The target is a type II toxin-antitoxin system RelE/ParE family toxin from Gammaproteobacteria.

Target sequence: MTRSDEYMNSLKAKLWQLLRQPKTGKARPELSPDIYSASVTSHIIFYRIHQKELQVIRILHARQDVTRHL

Starting nanobody, numbered sequentially along the chain: QVQLVETGGGLVQAGGSLRLSCVASGGTFTLELVGWFRQAPGKERDFVAGINVDDGITYYQDSVKGRFTISRDNAKNTVYLQMNSLKPEDTAVYYCKAVWLPPGPGIILIVVWGRGTLVTVSS

The two are predicted to dock like this:
Amino acid sequence: MTRSDEYMNSLKAKLWQLLRQPKTGKARPELSPDIYSASVTSHIIFYRIHQKELQVIRILHARQDVTRHL
Amino acid sequence: QVQLVETGGGLVQAGGSLRLSCVASGGTFTLELVGWFRQAPGKERDFVAGINVDDGITYYQDSVKGRFTISRDNAKNTVYLQMNSLKPEDTAVYYCKAVWLPPGPGIILIVVWGRGTLVTVSS
């Protein structure tokens, strides 16, 4: 299994976890009151919970400056 | 844009069966994750079952394992939920949800919901 395949499998598993329980991510009120993040390998999923539904905003590499990319 | 349409809901007696369909249309993205959720009256929306479209790996809520089966037909962009041994507590509006993973750097995920289909299980 390549590194790309490992990343995609980990991303899918994390997304299923968040789809089941959206509030298990880290609240990011410094970005916006409704934004959360969750780590997956070397990346971070940034998502919003709206009307109890998950909306993925962006997935960024962990070393990126999130304020410049959101 | 991409649309999801759920069909197959209806009224059924306890112990009966229904097959729900979720059909995706529009867009050029490949379906990656498709799941069924349900919302009973007065309750929050809850996960039921999910499938990874590319490899067929499935996920189930414990209360439906052995009774419900999620499956796919990639040629038709359709995901099915076969519901057997239905119980009155399975009564809910069932929603299909899909997550697309577009190719390229700075991956942006698109998440869509269908409008839902009502399943009523009478005792």
């Amino acid at each position: 299994m390549t590194r790309s395949d490992e990343y995609m499998n980990s991303l899918k598993a994390k997304l299923w976890q968040l789809l089941r329980q959206p509030k298990t991510g880290k609240a990011r009120p410094e970005l916006s009151p409704d934004i959360y993040s969750a780590s997956v390998t070397s990346h971070i999923i940034f998502y919003r919970i709206h009307q109890k539904e998950l909306q993925v905003i962006r997935i960024l590499h962990a070393r990126q400056d999130v304020t410049r990319h959101l | 844009q991409v649309q999801l349409v759920e069909t197959g809901g209806g009224l059924v007696q306890a112990g009966g069966s229904l097959r729900l369909s979720c059909v995706a249309s529009g867009g050029t993205f490949t379906l990656e994750l498709v799941g069924w959720f349900r919302q009973a009256p007065g309750k929050e929306r809850d996960f039921v079952a999910g499938i990874n479209v590319d490899d067929g790996i499935t996920y189930y809520q414990d209360s439906v394992k052995g009774r419900f089966t999620i499956s796919r037909d990639n040629a038709k962009n359709t995901v099915y939920l076969q519901m057997n041994s239905l119980k009155p507590e399975d009564t809910a509006v069932y929603y299909c949800k899909a997550v697309w993973l577009p190719p390229g750097p700075g991956i942006i995920l698109i998440v869509v919901w269908g409008r839902g289909t009502l399943v009523t299980v009478s005792s």

All structures and binding outcomes described here are computed predictions, not laboratory measurements.

Trial 1 changes the starting nanobody with D54L in CDR2 and V99I in CDR3, and predicted affinity decreases. Neither design is placed reliably on the target, so contacts cannot explain the difference. The starting sequence remains the template, the best design so far.

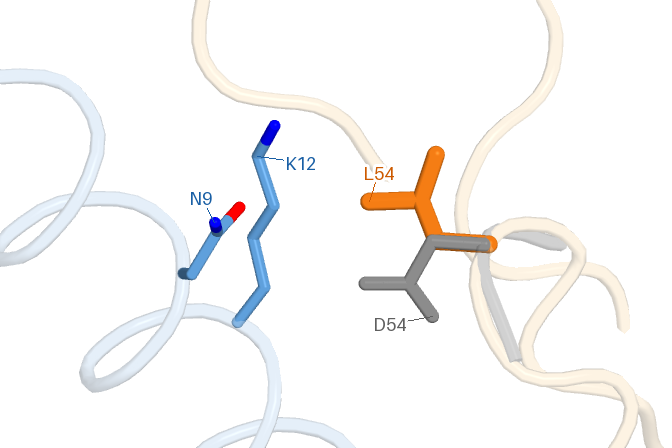
D54L near target N9 and K12, with the old binder overlaid on the new pose, the old side chain gray, the new one orange and target residues blue. In every panel, a dashed line is a polar contact in that particular model; the text goes by what most predictions agree on, which may be fewer bonds.

Trial 2, E32F in CDR1, is predicted to improve binding and becomes the template. The nanobody now has a defined pose, with F32 against M8, K12 and L15 of the target helix. These side chains offer a largely hydrocarbon surface, which probably suits an aromatic ring better than a carboxylate.

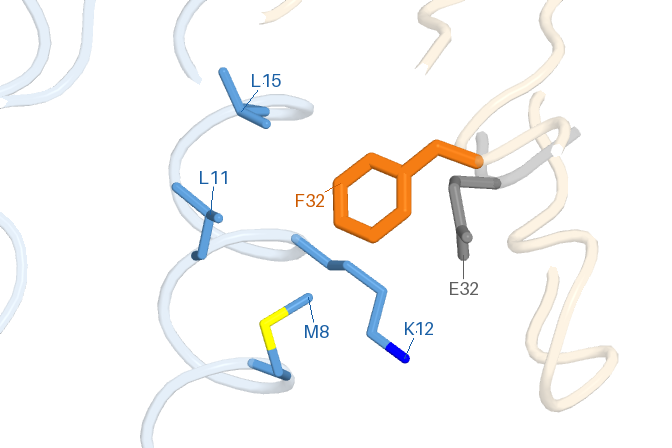
E32F with target M8, L11, K12 and L15.

Trial 3 pairs L33P in CDR1 with K97R in CDR3 and gives a far poorer predicted binder. In the template, L33 rests on target K12, L15 and W16, and K97 forms a salt bridge with target E53. The variant has no reliable pose. Arginine keeps the charge, whereas proline shortens the side chain and constrains the backbone, making L33P the likelier cause, though it is not tested alone.

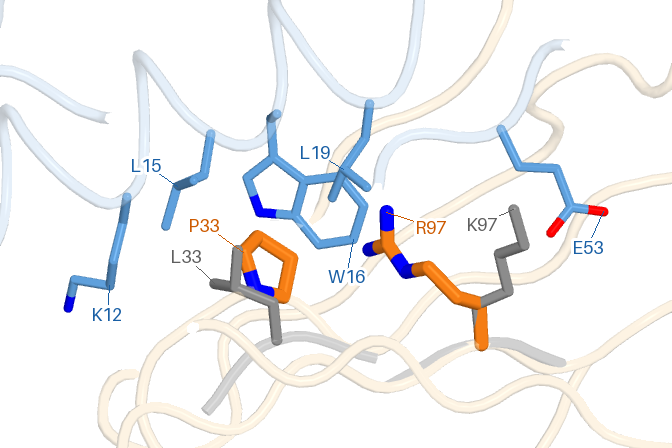
L33P and K97R overlaid on the earlier pose, with target K12, L15, W16, L19 and E53.

In trial 4, with G50S and N52D in CDR2, predicted affinity decreases sharply. Template G50 just grazes target W16, while N52 hydrogen-bonds to that tryptophan and lies against target K12. The variant's placement is uncertain. Crowding beside W16, altered hydrogen bonding or both could be responsible.

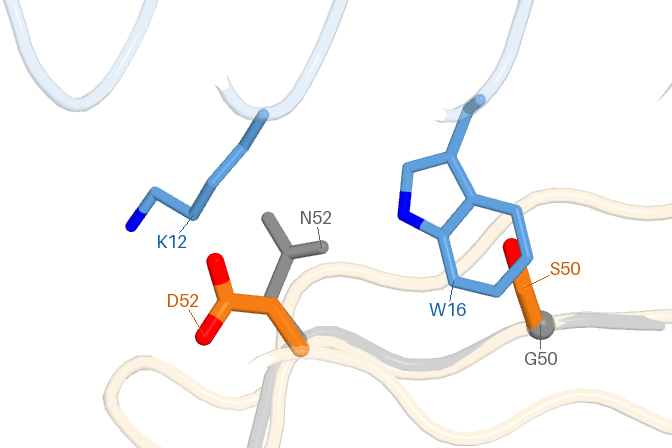
G50S and N52D overlaid on the earlier pose, with target K12 and W16.

Trial 5 makes I107R and L109V in CDR3, giving a better predicted binder, and both changes carry forward. Binder position 107 goes from packing against target I59 to a backbone-to-backbone hydrogen bond with it. V109 keeps leucine's contact with I59 but no longer reaches target L15 or V56, and binder D54 gains contact with target K12. Pairing with the target strand may explain the gain, although that bond does not use the arginine side chain.

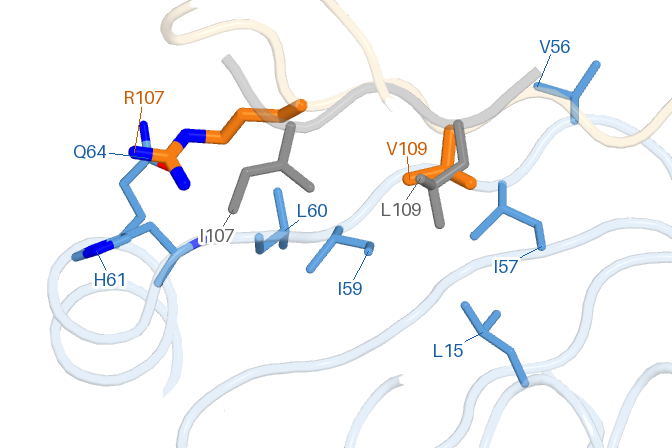
I107R and L109V with target L15, V56, I57, I59, L60, H61 and Q64.

Trial 6, G50D in CDR2, is predicted to impair binding severely. Replacing only the glycine that skims target W16 is enough to lose a dependable pose. There is probably little room beside the indole ring, especially for a charged group.

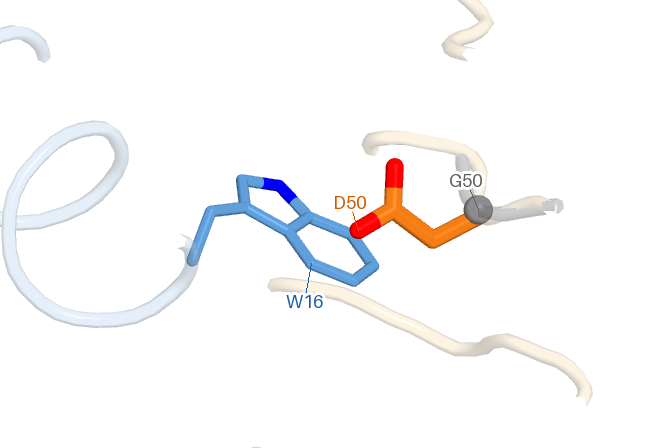
G50D overlaid on the earlier pose, with target W16.

Trial 7 combines V34A in CDR1 with G50T in CDR2, and predicted affinity decreases greatly. Both original residues touch target W16 only lightly, and the variant cannot be placed with confidence. Threonine may crowd the tryptophan, but losing the valine could also matter.

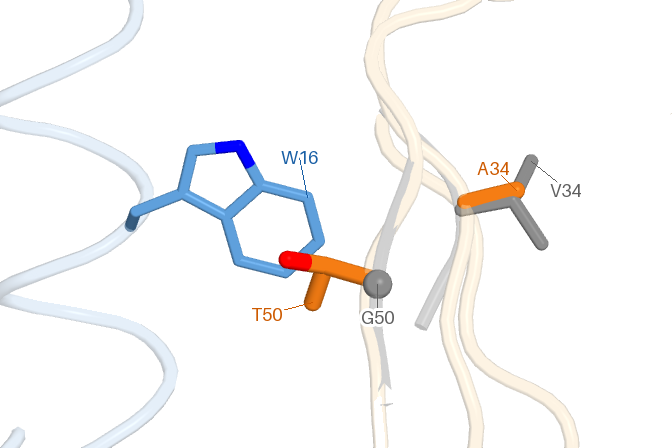
V34A and G50T overlaid on the earlier pose, with target W16.

Trial 8 makes V34E alone, producing a much poorer predicted binder. Valine's marginal contact with target W16 hardly explains why the pose becomes uncertain. This side chain may instead support the nanobody's own fold beneath CDR1, where a charge would be costly.

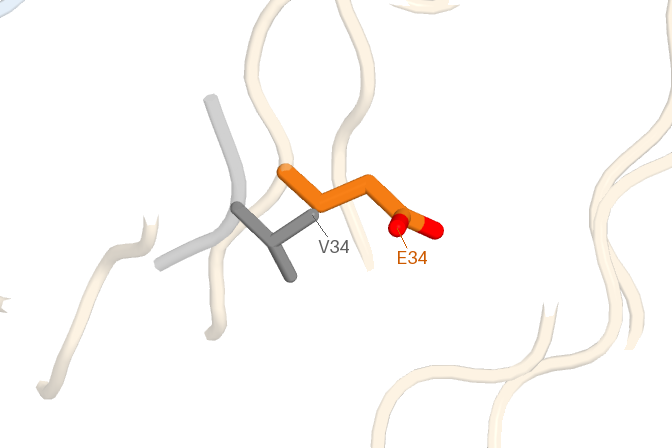
V34E, with no target residue close enough to draw.

With K97L and V109L in CDR3, trial 9 is predicted to improve binding and becomes the template. By this stage binder K97 lies against target L19, and leucine keeps that nonpolar contact without a charge. The restored L109 touches target L15 and I57 as well as I59, and its backbone hydrogen-bonds with that of I57. Binder V111 gains a similar bond with target Q55. Both the hydrophobic match and the longer strand pairing plausibly help.

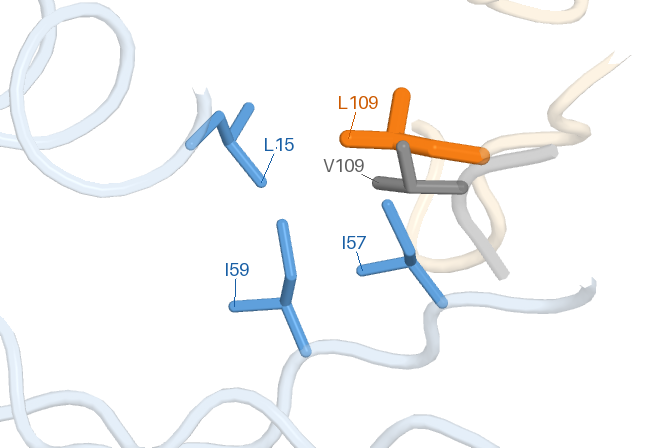
V109L with target L15, I57 and I59.

Trial 10 introduces L101R and P102V in CDR3. Predicted affinity increases, and both join the template. Neither position has a persistent target contact before or after. Elsewhere, binder V99 gains contact with target L19, while L109 loses its packing with target L15 and I59, and V111 with target I57. The effect seems indirect, perhaps through a reshaped loop, and the contacts do not clearly account for it.

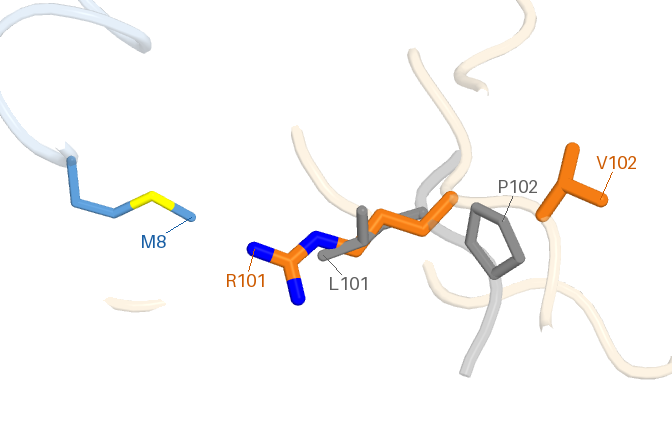
L101R and P102V with target M8.

Trial 11, G35I in CDR1 with R101K in CDR3, is a far poorer predicted binder. Template G35 brushes target W16, R101 has no lasting contact, and the variant lacks a clear pose. Adding a branched side chain near W16 seems more disruptive than exchanging two basic residues, but the effects are not separated.

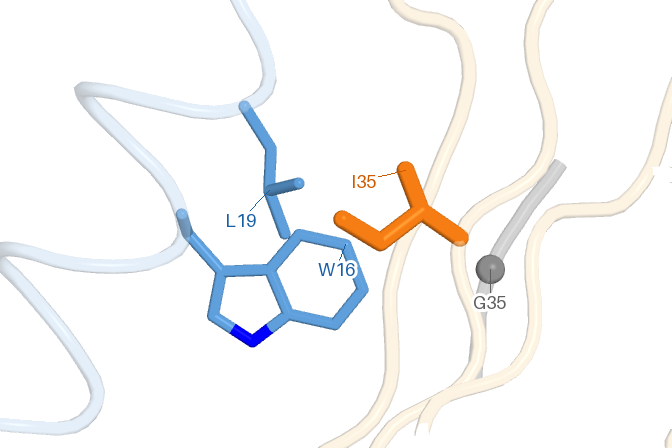
G35I overlaid on the earlier pose, with target W16 and L19.

In trial 12, N52Y and Y59R in CDR2 are predicted to impair binding strongly. Y52 retains asparagine's contact with target K12 and hydrogen bond to W16, adding packing against W16 and a bond to the K12 backbone. R59 lies on W16 as tyrosine does, and binder F37 now reaches it too. However, binder F32 loses contact with target K12, and L33 with K12 and L15. The larger residue at 52 may push CDR1 off the helix, costing more than the new contacts return.

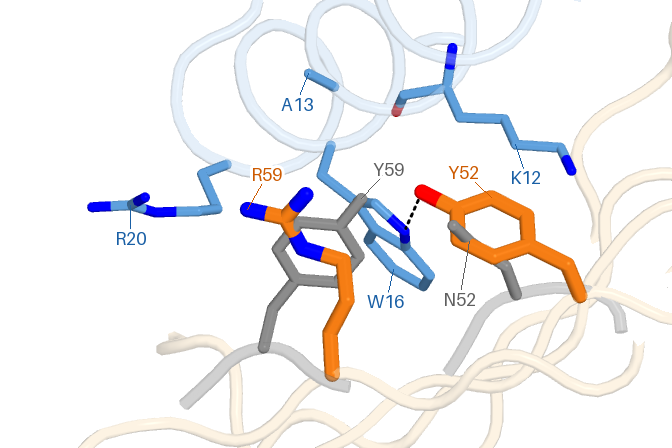
N52Y and Y59R with target K12, A13, W16 and R20.

Trial 13 makes G50L in CDR2 and L97I in CDR3, and predicted affinity decreases steeply. The template has G50 at the edge of target W16 and L97 against target L19, while the variant has no trustworthy placement. This fits a lack of space at position 50, although isoleucine's different branching may contribute.

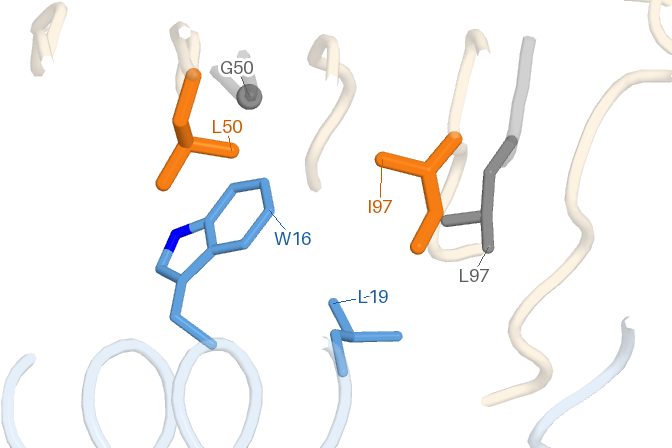
G50L and L97I with target W16 and L19.

Trial 14, Y59L in CDR2 with G106Q in CDR3, leaves predicted affinity about the same, and the template stays. Leucine preserves the contact with target W16, suggesting that position 59 does not require an aromatic ring. Binder position 106 remains peripheral, grazing target R58 before and both R58 and I59 after.

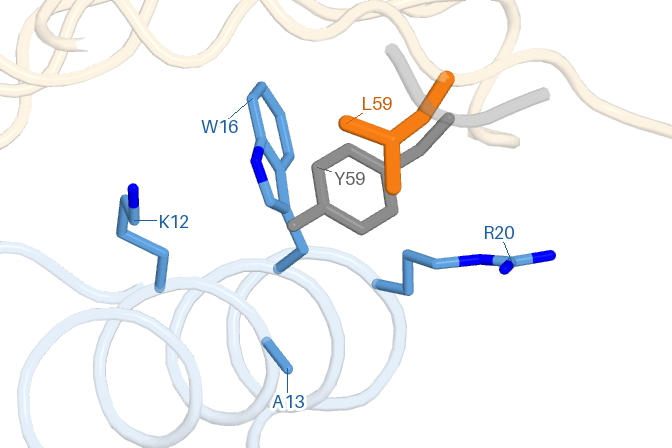
Y59L with target K12, A13, W16 and R20.

Trial 15 combines L33Y in CDR1 with R107I in CDR3 and is predicted to impair binding greatly. Template L33 fits against target K12, L15 and W16, and R107 bonds to the backbone of target I59. The variant has no settled pose. Since earlier templates hold a pose with I107, an oversized tyrosine at 33 is the stronger suspect.

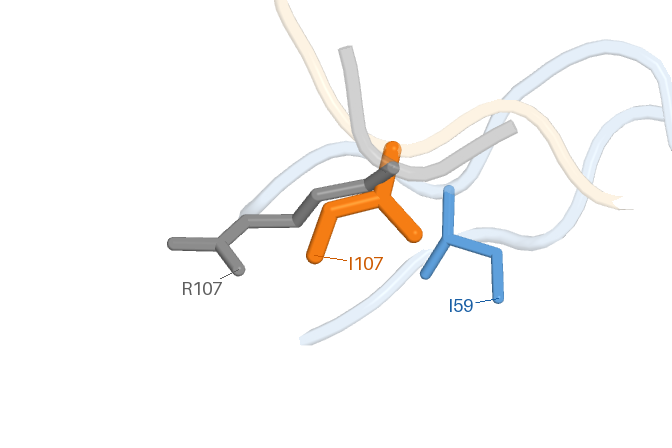
R107I with target I59.

Trial 16 makes L109V alone in CDR3, and predicted affinity decreases. Valine touches target V56 in place of leucine's packing and backbone bond with I57. Binder V111 also loses its bond with target Q55 and its contact with L54, and V99 leaves target L19. Leucine appears to hold the paired strand in position here, which suggests that the gain in trial 5 comes from I107R or depends on that earlier template.

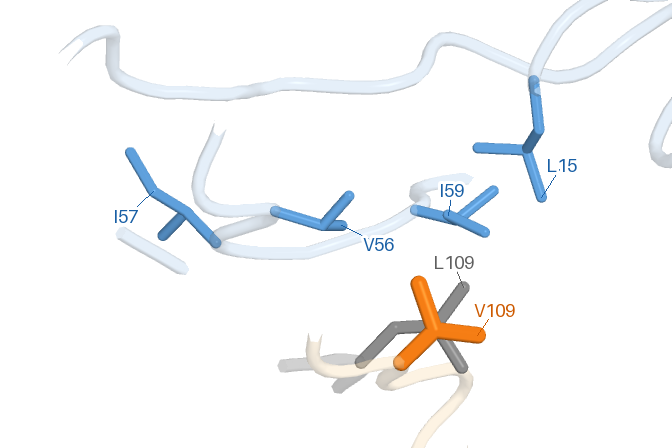
L109V with target L15, V56, I57 and I59.

The best design is the template from trial 10, a far better predicted binder than the start, with a confidently modelled interface. It carries E32F, K97L, L101R, P102V and I107R.

Final sequence: QVQLVETGGGLVQAGGSLRLSCVASGGTFTLFLVGWFRQAPGKERDFVAGINVDDGITYYQDSVKGRFTISRDNAKNTVYLQMNSLKPEDTAVYYCLAVWRVPGPGRILIVVWGRGTLVTVSS

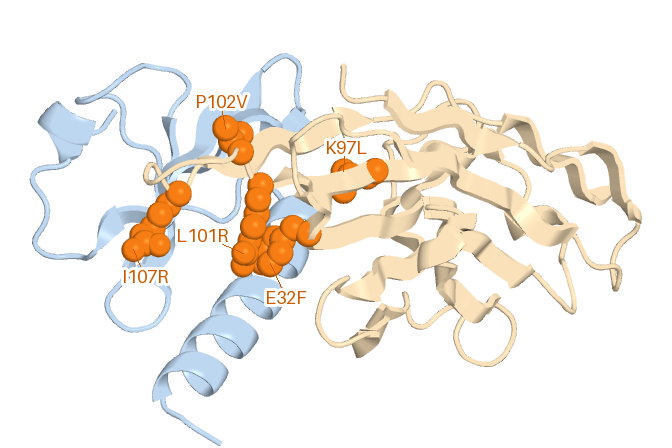
The final complex, with the target pale blue, the binder pale orange and side chains that differ from the start as orange spheres.

Against this target, the predictions favor hydrophobic cover of the helix combined with backbone pairing along the strand. On the helix, they favor binder F32 and L33 over target M8, K12, L15 and W16, and nonpolar F37, L97, V99 and V111 around target L19. Target W16 takes a hydrogen bond from the compact N52 and packing from F47 and position 59, where tyrosine or leucine appears acceptable. Along the strand, binder R107, L109 and V111 pair with target I59, I57 and Q55, with leucine preferred to valine at 109 in the final loop. Complementary charges complete the modelled interface: binder D54 and D55 meet target K12, and binder R45 meets target E53.

The predictions also favor keeping glycine at binder position 50, where every replacement tried gives a far poorer predicted binder, and avoiding glutamate at 34. On the weaker evidence of paired changes, they disfavor bulk at 35, proline or tyrosine at 33, and aspartate or tyrosine at 52.